# Editing a minibinder against a methyltransferase DNA binding domain protein

The target is methylated-DNA-[protein]-cysteine S-methyltransferase DNA binding domain-containing protein.

Target sequence: MKPFTEKVLAIIQKIPEGSVSTYGQVARLAGNRRAARQVSRILHAMSDKYSLPWHRVVNRNGEIVLSGEERAHLQQLKLEAEGMTVIHGKVSLNTYQIQDEVVLSSLSDEEGWLDDV

Starting binder sequence: MSESLKKLYDLLKSKGEGVVVEFRKLVEEKHPGVKTEEDLEKYLNSKIDKKELADIVDKAEEIVKKAQ

Backbone model:
């Protein structure tokens, strides 16, 4: 059984290039659908250390407005470099949000994930 | 140069000339003609494909991390 933080890290590492997830989706898949703010705190504290694809996590509206000015521009550039269209600081979740099933199938070989599905 | 790339470059310049020189040197590793800051600006203003943009962004992130 993995702690919530370790589950969050593993989920975020599984978001493929050209896809995004939301803070809420990550929280739910990690076993606590009410912990989206904790996901944001984990990303802020740990993205550097674990080389997380933090740019692939956006809010429930597809917006990238939570970073400081420097990181906001970096996030948009990273998404565009992956071929995603960013308009007014937003990406289309309908087009780019990864499906739960895709993430869960990537994690099925890891101990502890099946208990929280 | 895209609006986001221009803003990121301007932010790098605001951190100092040493930051810009380091960034140029990272770009030069794949683009040997980028020997001066003027060369860098010309390159960043040129047509940059998706793969090149990803590489530039990775180098800029590396510099941003070191400057903090």
């Amino acid at each position: 059984m993995k702690p919530f933080t370790e589950k969050v890290l593993a989920i975020i590492q599984k978001i493929p290039e050209g896809s995004v997830s939301t803070y809420g989706q990550v929280a739910r898949l990690a076993g606590n659908r009410r912990a989206a703010r904790q996901v944001s705190r984990i990303l802020h504290a740990m993205s550097d250390k674990y080389s997380l694809p933090w740019h692939r996590v956006v809010n429930r509206n597809g917006e990238i407005v939570l970073s400081g000015e420097e990181r906001a521009h970096l996030q948009q550039l990273k998404l565009e470099a992956e071929g995603m269209t960013v308009i007014h600081g937003k990406v289309s979740l309908n087009t780019y949000q990864i499906q739960d099933e895709v993430v869960l199938s990537s994690l099925s070989d890891e101990e502890g994930w099946l208990d929280d599905v | 140069m895209s609006e986001s790339l221009k803003k990121l470059y301007d932010l790098l310049k605001s951190k100092g000339e040493g930051v810009v020189v380091e960034f140029r040197k990272l770009v030069e590793e794949k683009h040997p003609g980028v020997k001066t800051e003027e060369d860098l600006e010309k390159y960043l203003n040129s047509k940059i494909d998706k793969k090149e943009l990803a590489d530039i962004v990775d180098k800029a992130e590396e510099i941003v991390k070191k400057a903090q």

Every structure and every effect reported here comes from computational prediction, not from measurement.

## Step 1: Lys7 to Tyr

With Lys7 to Tyr, the predicted interaction loses much of its strength against the starting design. Lys7, on the binder's first helix, rests against the target's His73, whereas the tyrosine variant has no reliable placement on the target. A rigid ring may fit poorly where a flexible chain lay, and the lysine stays.

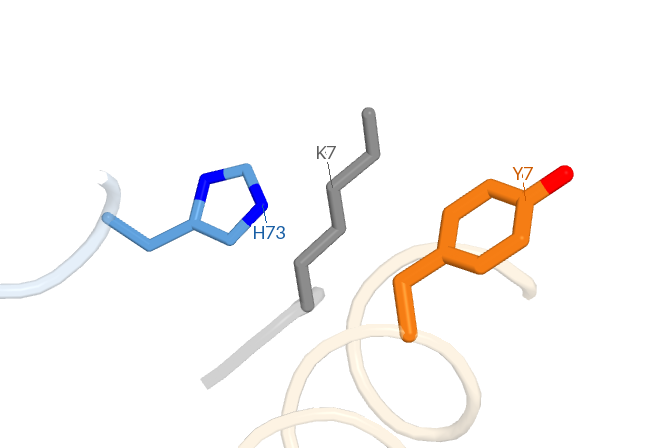
Lys7 to Tyr laid onto the earlier design's pose, with the old side chain in gray, the new one in orange and the target's His73 in blue. Dashes in these pictures mark polar contacts in a single prediction; the text counts only contacts that most of the models share.

## Step 2: Arg24 to Ile and Val64 to Leu

What Arg24 to Ile and Val64 to Leu do to predicted binding is improve it. Position 24, on the binder's second helix, makes no lasting target contact in either form. On the fourth helix, Leu64 keeps valine's contact with the target's Glu70 and also reaches its Leu74. That added hydrophobic packing is a plausible cause, though neither edit is tested alone. Both carry forward.

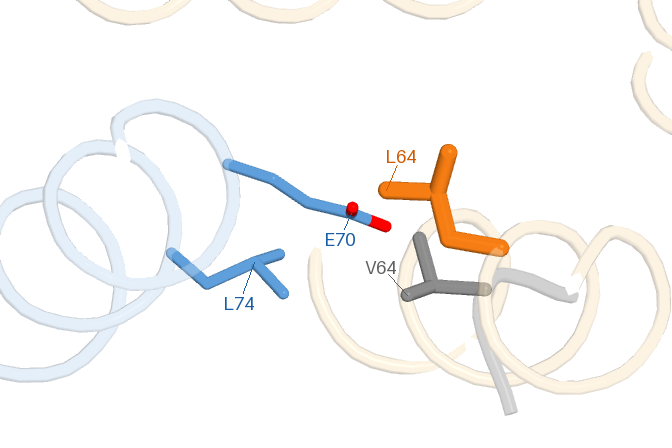
Val64 to Leu, with the target's Glu70 and Leu74.

## Step 3: Lys7 to Ser

Changing Lys7 to Ser leaves the binder's modelled hold about as tight as before. Serine still meets the target's His73, and the binder's Ser4 gains a contact with the target's Gln76. A positive charge seems unnecessary at position 7, but the edit is not kept.

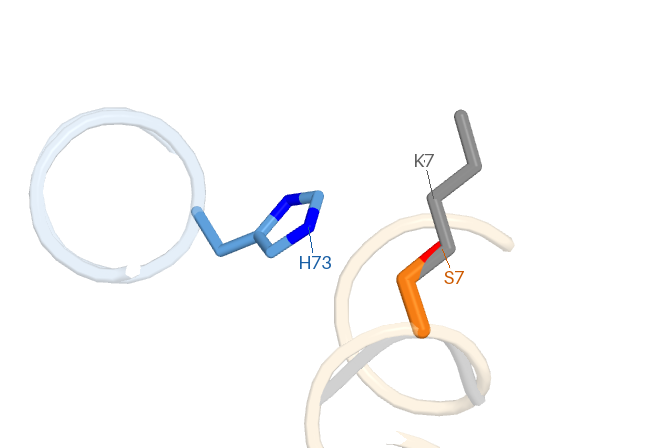
Lys7 to Ser, with the target's His73.

## Step 4: Leu53 to Gly

Owing to Leu53 to Gly, the complex is predicted to weaken sharply. Leu53, on the fourth helix, lies against the target's Glu80 and Ala81, and without it the binder's placement becomes uncertain. Glycine offers no side chain for packing and tends to destabilize helices, so either effect could be responsible. Leu53 stays.

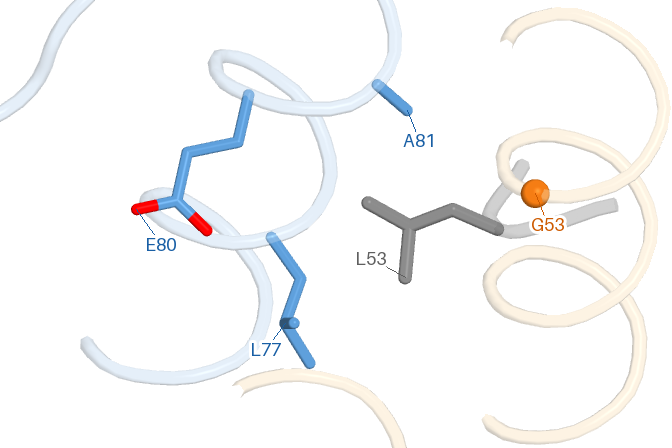
Leu53 to Gly, with the target's Leu77, Glu80 and Ala81.

## Step 5: Glu61 to Ile

In the Glu61 to Ile variant, the computed bond with the target is far weaker than in the best design so far. Glu61, also on the fourth helix, touches the target's Leu74 and forms a salt bridge with its Lys78. Isoleucine cannot pair with that charge, which may be why no convincing complex emerges. The edit is dropped.

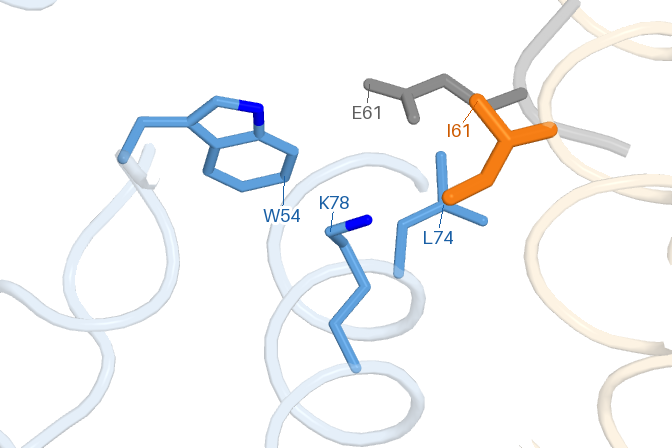
Glu61 to Ile, with the target's Trp54, Leu74 and Lys78.

## Step 6: Glu61 to Phe

The interaction made by the Glu61 to Phe variant loses a great deal of predicted strength against the best design so far. An aromatic ring could in principle cover the target's Leu74, but it cannot form the salt bridge to Lys78. The binder has no dependable pose, and the glutamate remains.

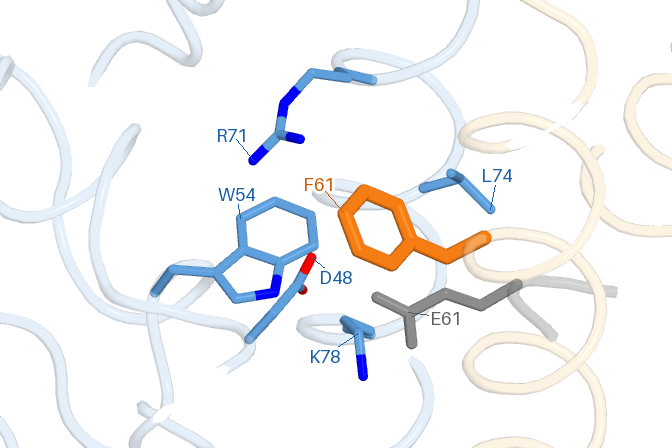
Glu61 to Phe, with the target's Asp48, Trp54, Arg71, Leu74 and Lys78.

## Step 7: Lys7 to Ser and Glu61 to Ile

Together, Lys7 to Ser and Glu61 to Ile greatly reduce expected binding. The original residues meet the target's His73, Leu74 and Lys78, while the variant cannot be placed with confidence. Since the serine alone changes little and the isoleucine alone is very costly, position 61 is the likely cause. Neither edit is kept.

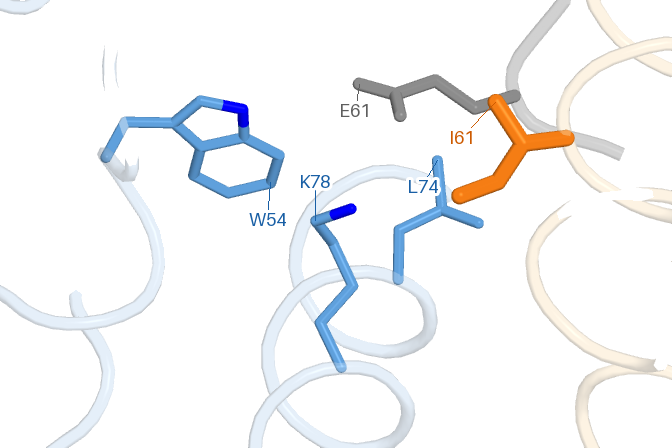
Glu61 to Ile, with the target's Trp54, Leu74 and Lys78.

## Step 8: Leu5 to Met and Glu61 to Met

The edits are Leu5 to Met and Glu61 to Met, and the predicted hold is far looser. Leu5, on the first helix, only grazes the target's Leu77, whereas Glu61 supplies the salt bridge to its Lys78. Losing that charge is the likelier explanation, but with paired edits and an unresolved pose, Met5 may contribute too. Both are discarded.

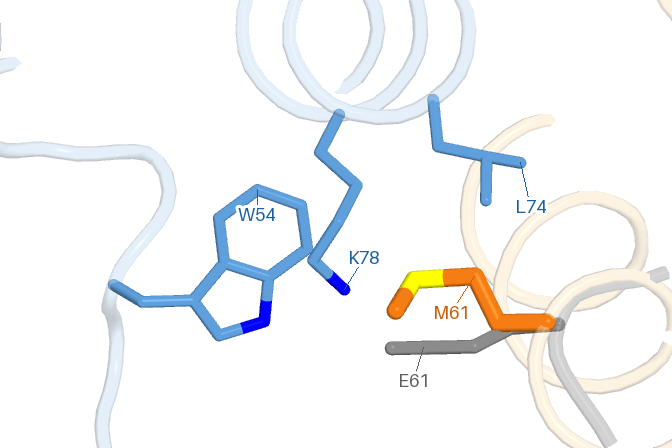
Glu61 to Met, with the target's Trp54, Leu74 and Lys78.

## Step 9: Lys50 to Arg

Owing to Lys50 to Arg, the modelled complex strengthens. On the fourth helix, Lys50 touches Gly83 in a target loop, and arginine lies against both Gly83 and Ala81. The charge is unchanged, so the gain may come from arginine's broad, flat tip covering more of these small residues. The edit carries forward.

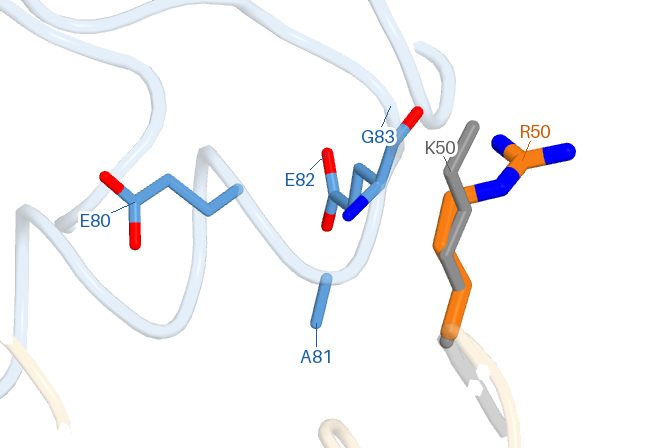
Lys50 to Arg, with the target's Glu80, Ala81, Glu82 and Gly83.

## Step 10: Leu11 to Ser

In the Leu11 to Ser variant, the predicted bond with the target is stronger than in the best design so far. Leu11, on the first helix, sets a nonpolar side chain against the target's Glu70. Serine keeps the contact and adds a hydrogen bond, probably a better match for an acidic neighbor. The binder's Leu5 and Leu8 also gain packing against the target's Leu77 and Leu74, respectively. Ser11 is kept.

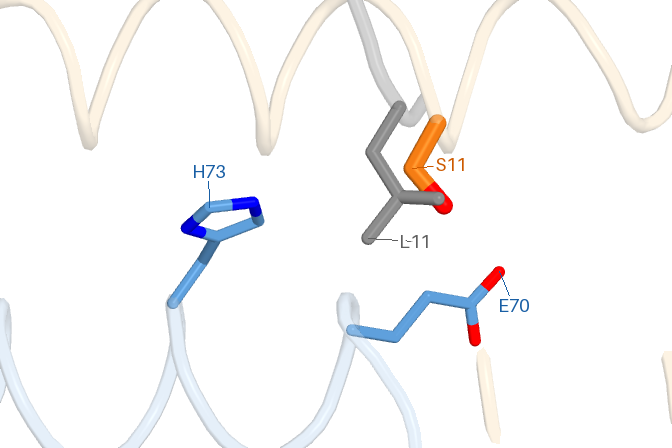
Leu11 to Ser, with the target's Glu70 and His73.

## Step 11: Glu37 to Ile

The interaction made by the Glu37 to Ile variant keeps roughly the computed strength of the best design so far. Position 37 sits on the binder's third helix, and neither side chain consistently reaches the target, which fits the lack of effect. Glu37 stays.

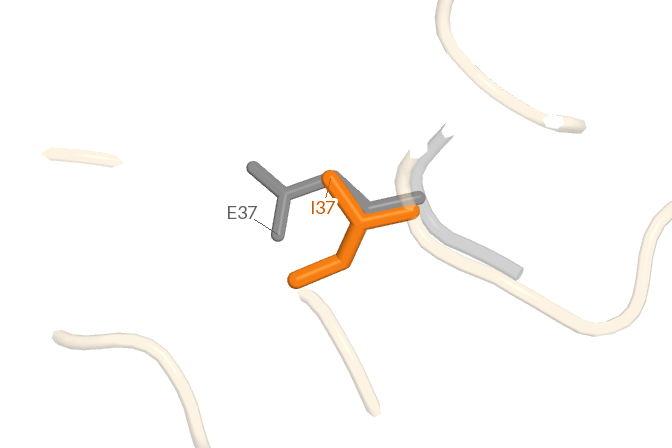
Glu37 to Ile, with no target residue near enough to draw.

## Step 12: Lys7 to Thr

What Lys7 to Thr does to predicted binding is reduce it severely. Threonine touches the target's His73 just as lysine does, so the contacts do not explain the loss. Its branching near the backbone may suit this helix less than serine's shape, although serine was tried in an earlier design. The edit is dropped.

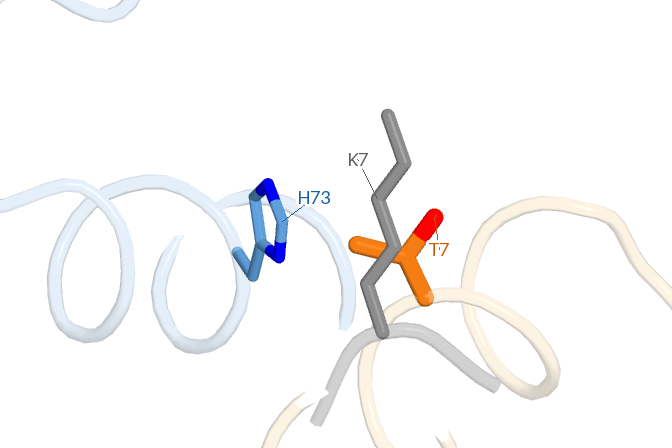
Lys7 to Thr, with the target's His73.

## Step 13: Glu52 to Gln and Leu64 to Ile

With Glu52 to Gln and Leu64 to Ile, the binder's expected hold is tighter. Both sit on the fourth helix, where position 52 has no stable target contact before or after, and position 64 stays against the target's Glu70.

Elsewhere, the binder's Ser4 gains packing and a hydrogen bond with the target's His73, and the target's Leu74 trades a contact with the binder's Leu8 for one with Val57. The helices may settle a little differently, but neither edit can be credited alone. Both carry forward.

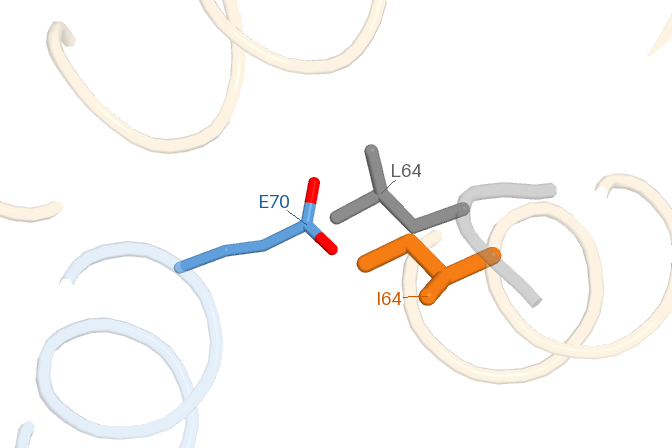
Leu64 to Ile, with the target's Glu70.

## Step 14: Ser4 to His and Glu61 to Tyr

Owing to Ser4 to His and Glu61 to Tyr, the complex is predicted to weaken. On the first helix, His4 keeps serine's hydrogen bond to the target's His73 but loses the one to Gln76. Tyr61 retains the hydrogen bond that Glu61 makes to the target's Trp54 in this design, and replaces a close approach of like charges at the target's Asp48 with another hydrogen bond.

However, the salt bridge to the target's Lys78 disappears, as does the one from the binder's Lys65 to Asp48. These losses may outweigh the gains, though the edits' effects cannot be separated. Neither is kept.

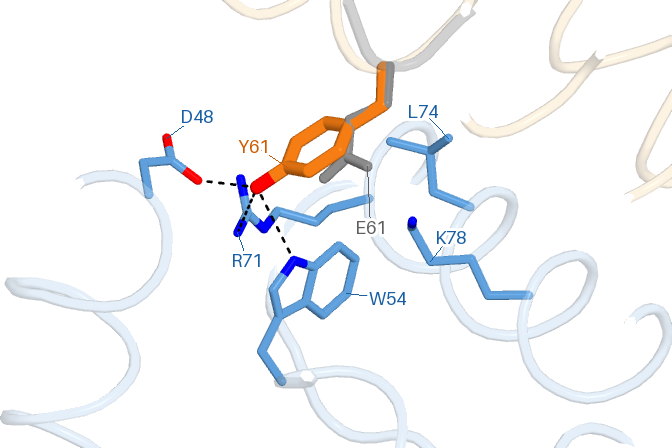
Glu61 to Tyr, with the target's Asp48, Trp54, Arg71, Leu74 and Lys78.

## Step 15: Ser4 to Ala and Arg50 to Phe

With Ser4 to Ala and Arg50 to Phe, the modelled bond with the target is about as strong as in the best design so far. Ala4 gives up serine's hydrogen bonds but still touches the target's Gln76 and Leu77. Phe50 covers the target's Ala81 and Gly83 as arginine does. Packing may be enough at both sites, or one edit may offset the other. The pair is not adopted.

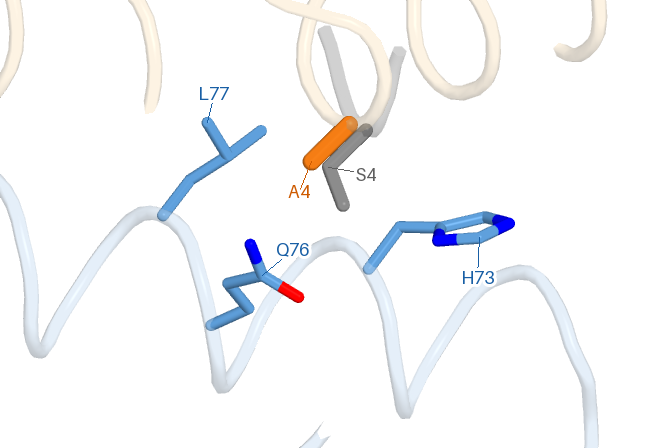
Ser4 to Ala, with the target's His73, Gln76 and Leu77.

## Step 16: Glu61 to Arg

The interaction made by the Glu61 to Arg variant loses much of its predicted strength against the best design so far. Reversing the charge would turn attraction to the target's Lys78 into repulsion, and the target's nearby Asp48 apparently does not compensate. No trustworthy pose results, and Glu61 stays.

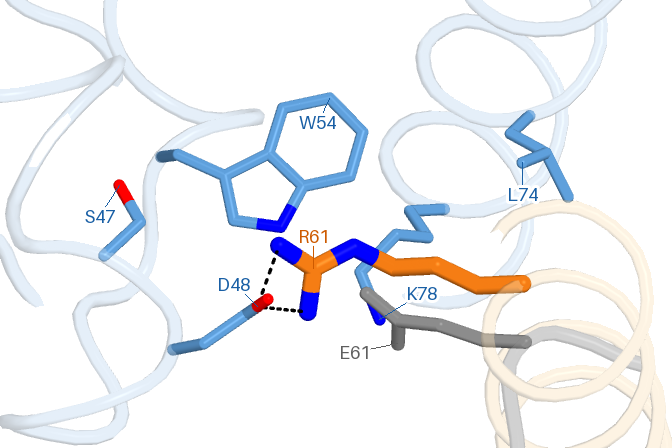
Glu61 to Arg, with the target's Ser47, Asp48, Trp54, Leu74 and Lys78.

## The final design

The best design overall comes from step 13 and is predicted to bind far better than the start, with a confidently modelled interface. It carries Leu11 to Ser, Arg24 to Ile, Lys50 to Arg, Glu52 to Gln and Val64 to Ile, the last by way of leucine.

Final binder sequence: MSESLKKLYDSLKSKGEGVVVEFIKLVEEKHPGVKTEEDLEKYLNSKIDRKQLADIVDKAEEIIKKAQ

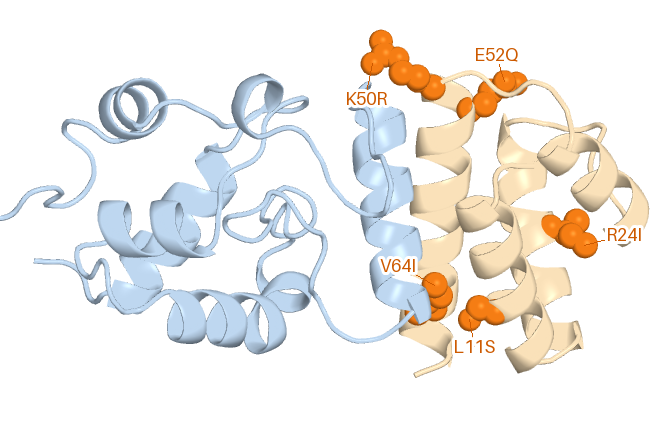
The whole final complex, with the target in pale blue, the binder in pale orange and the side chains that differ from the start as orange spheres.

## What this target wants from a binder

The predictions favor an interface carried by the binder's first and fourth helices. Hydrophobic Leu5, Leu8 and Val57 together cover the target's Leu74 and Leu77, while Leu53 rests on its Glu80 and Ala81. Salt bridges surround this patch, joining the binder's Lys15 to the target's Glu70, Asp58 and Glu61 to its Lys78, and Lys65 to its Asp48.

On the binder, they favor glutamate at 61 over every replacement tried, a small hydrogen bond donor at 11 and a broad side chain such as arginine at 50. Isoleucine at 64 and a small residue at 4 also look suitable, though that evidence comes from paired edits. Position 7 accepts lysine or serine. The predictions argue against tyrosine or threonine at 7, glycine at 53, and removing or reversing the negative charge at 61.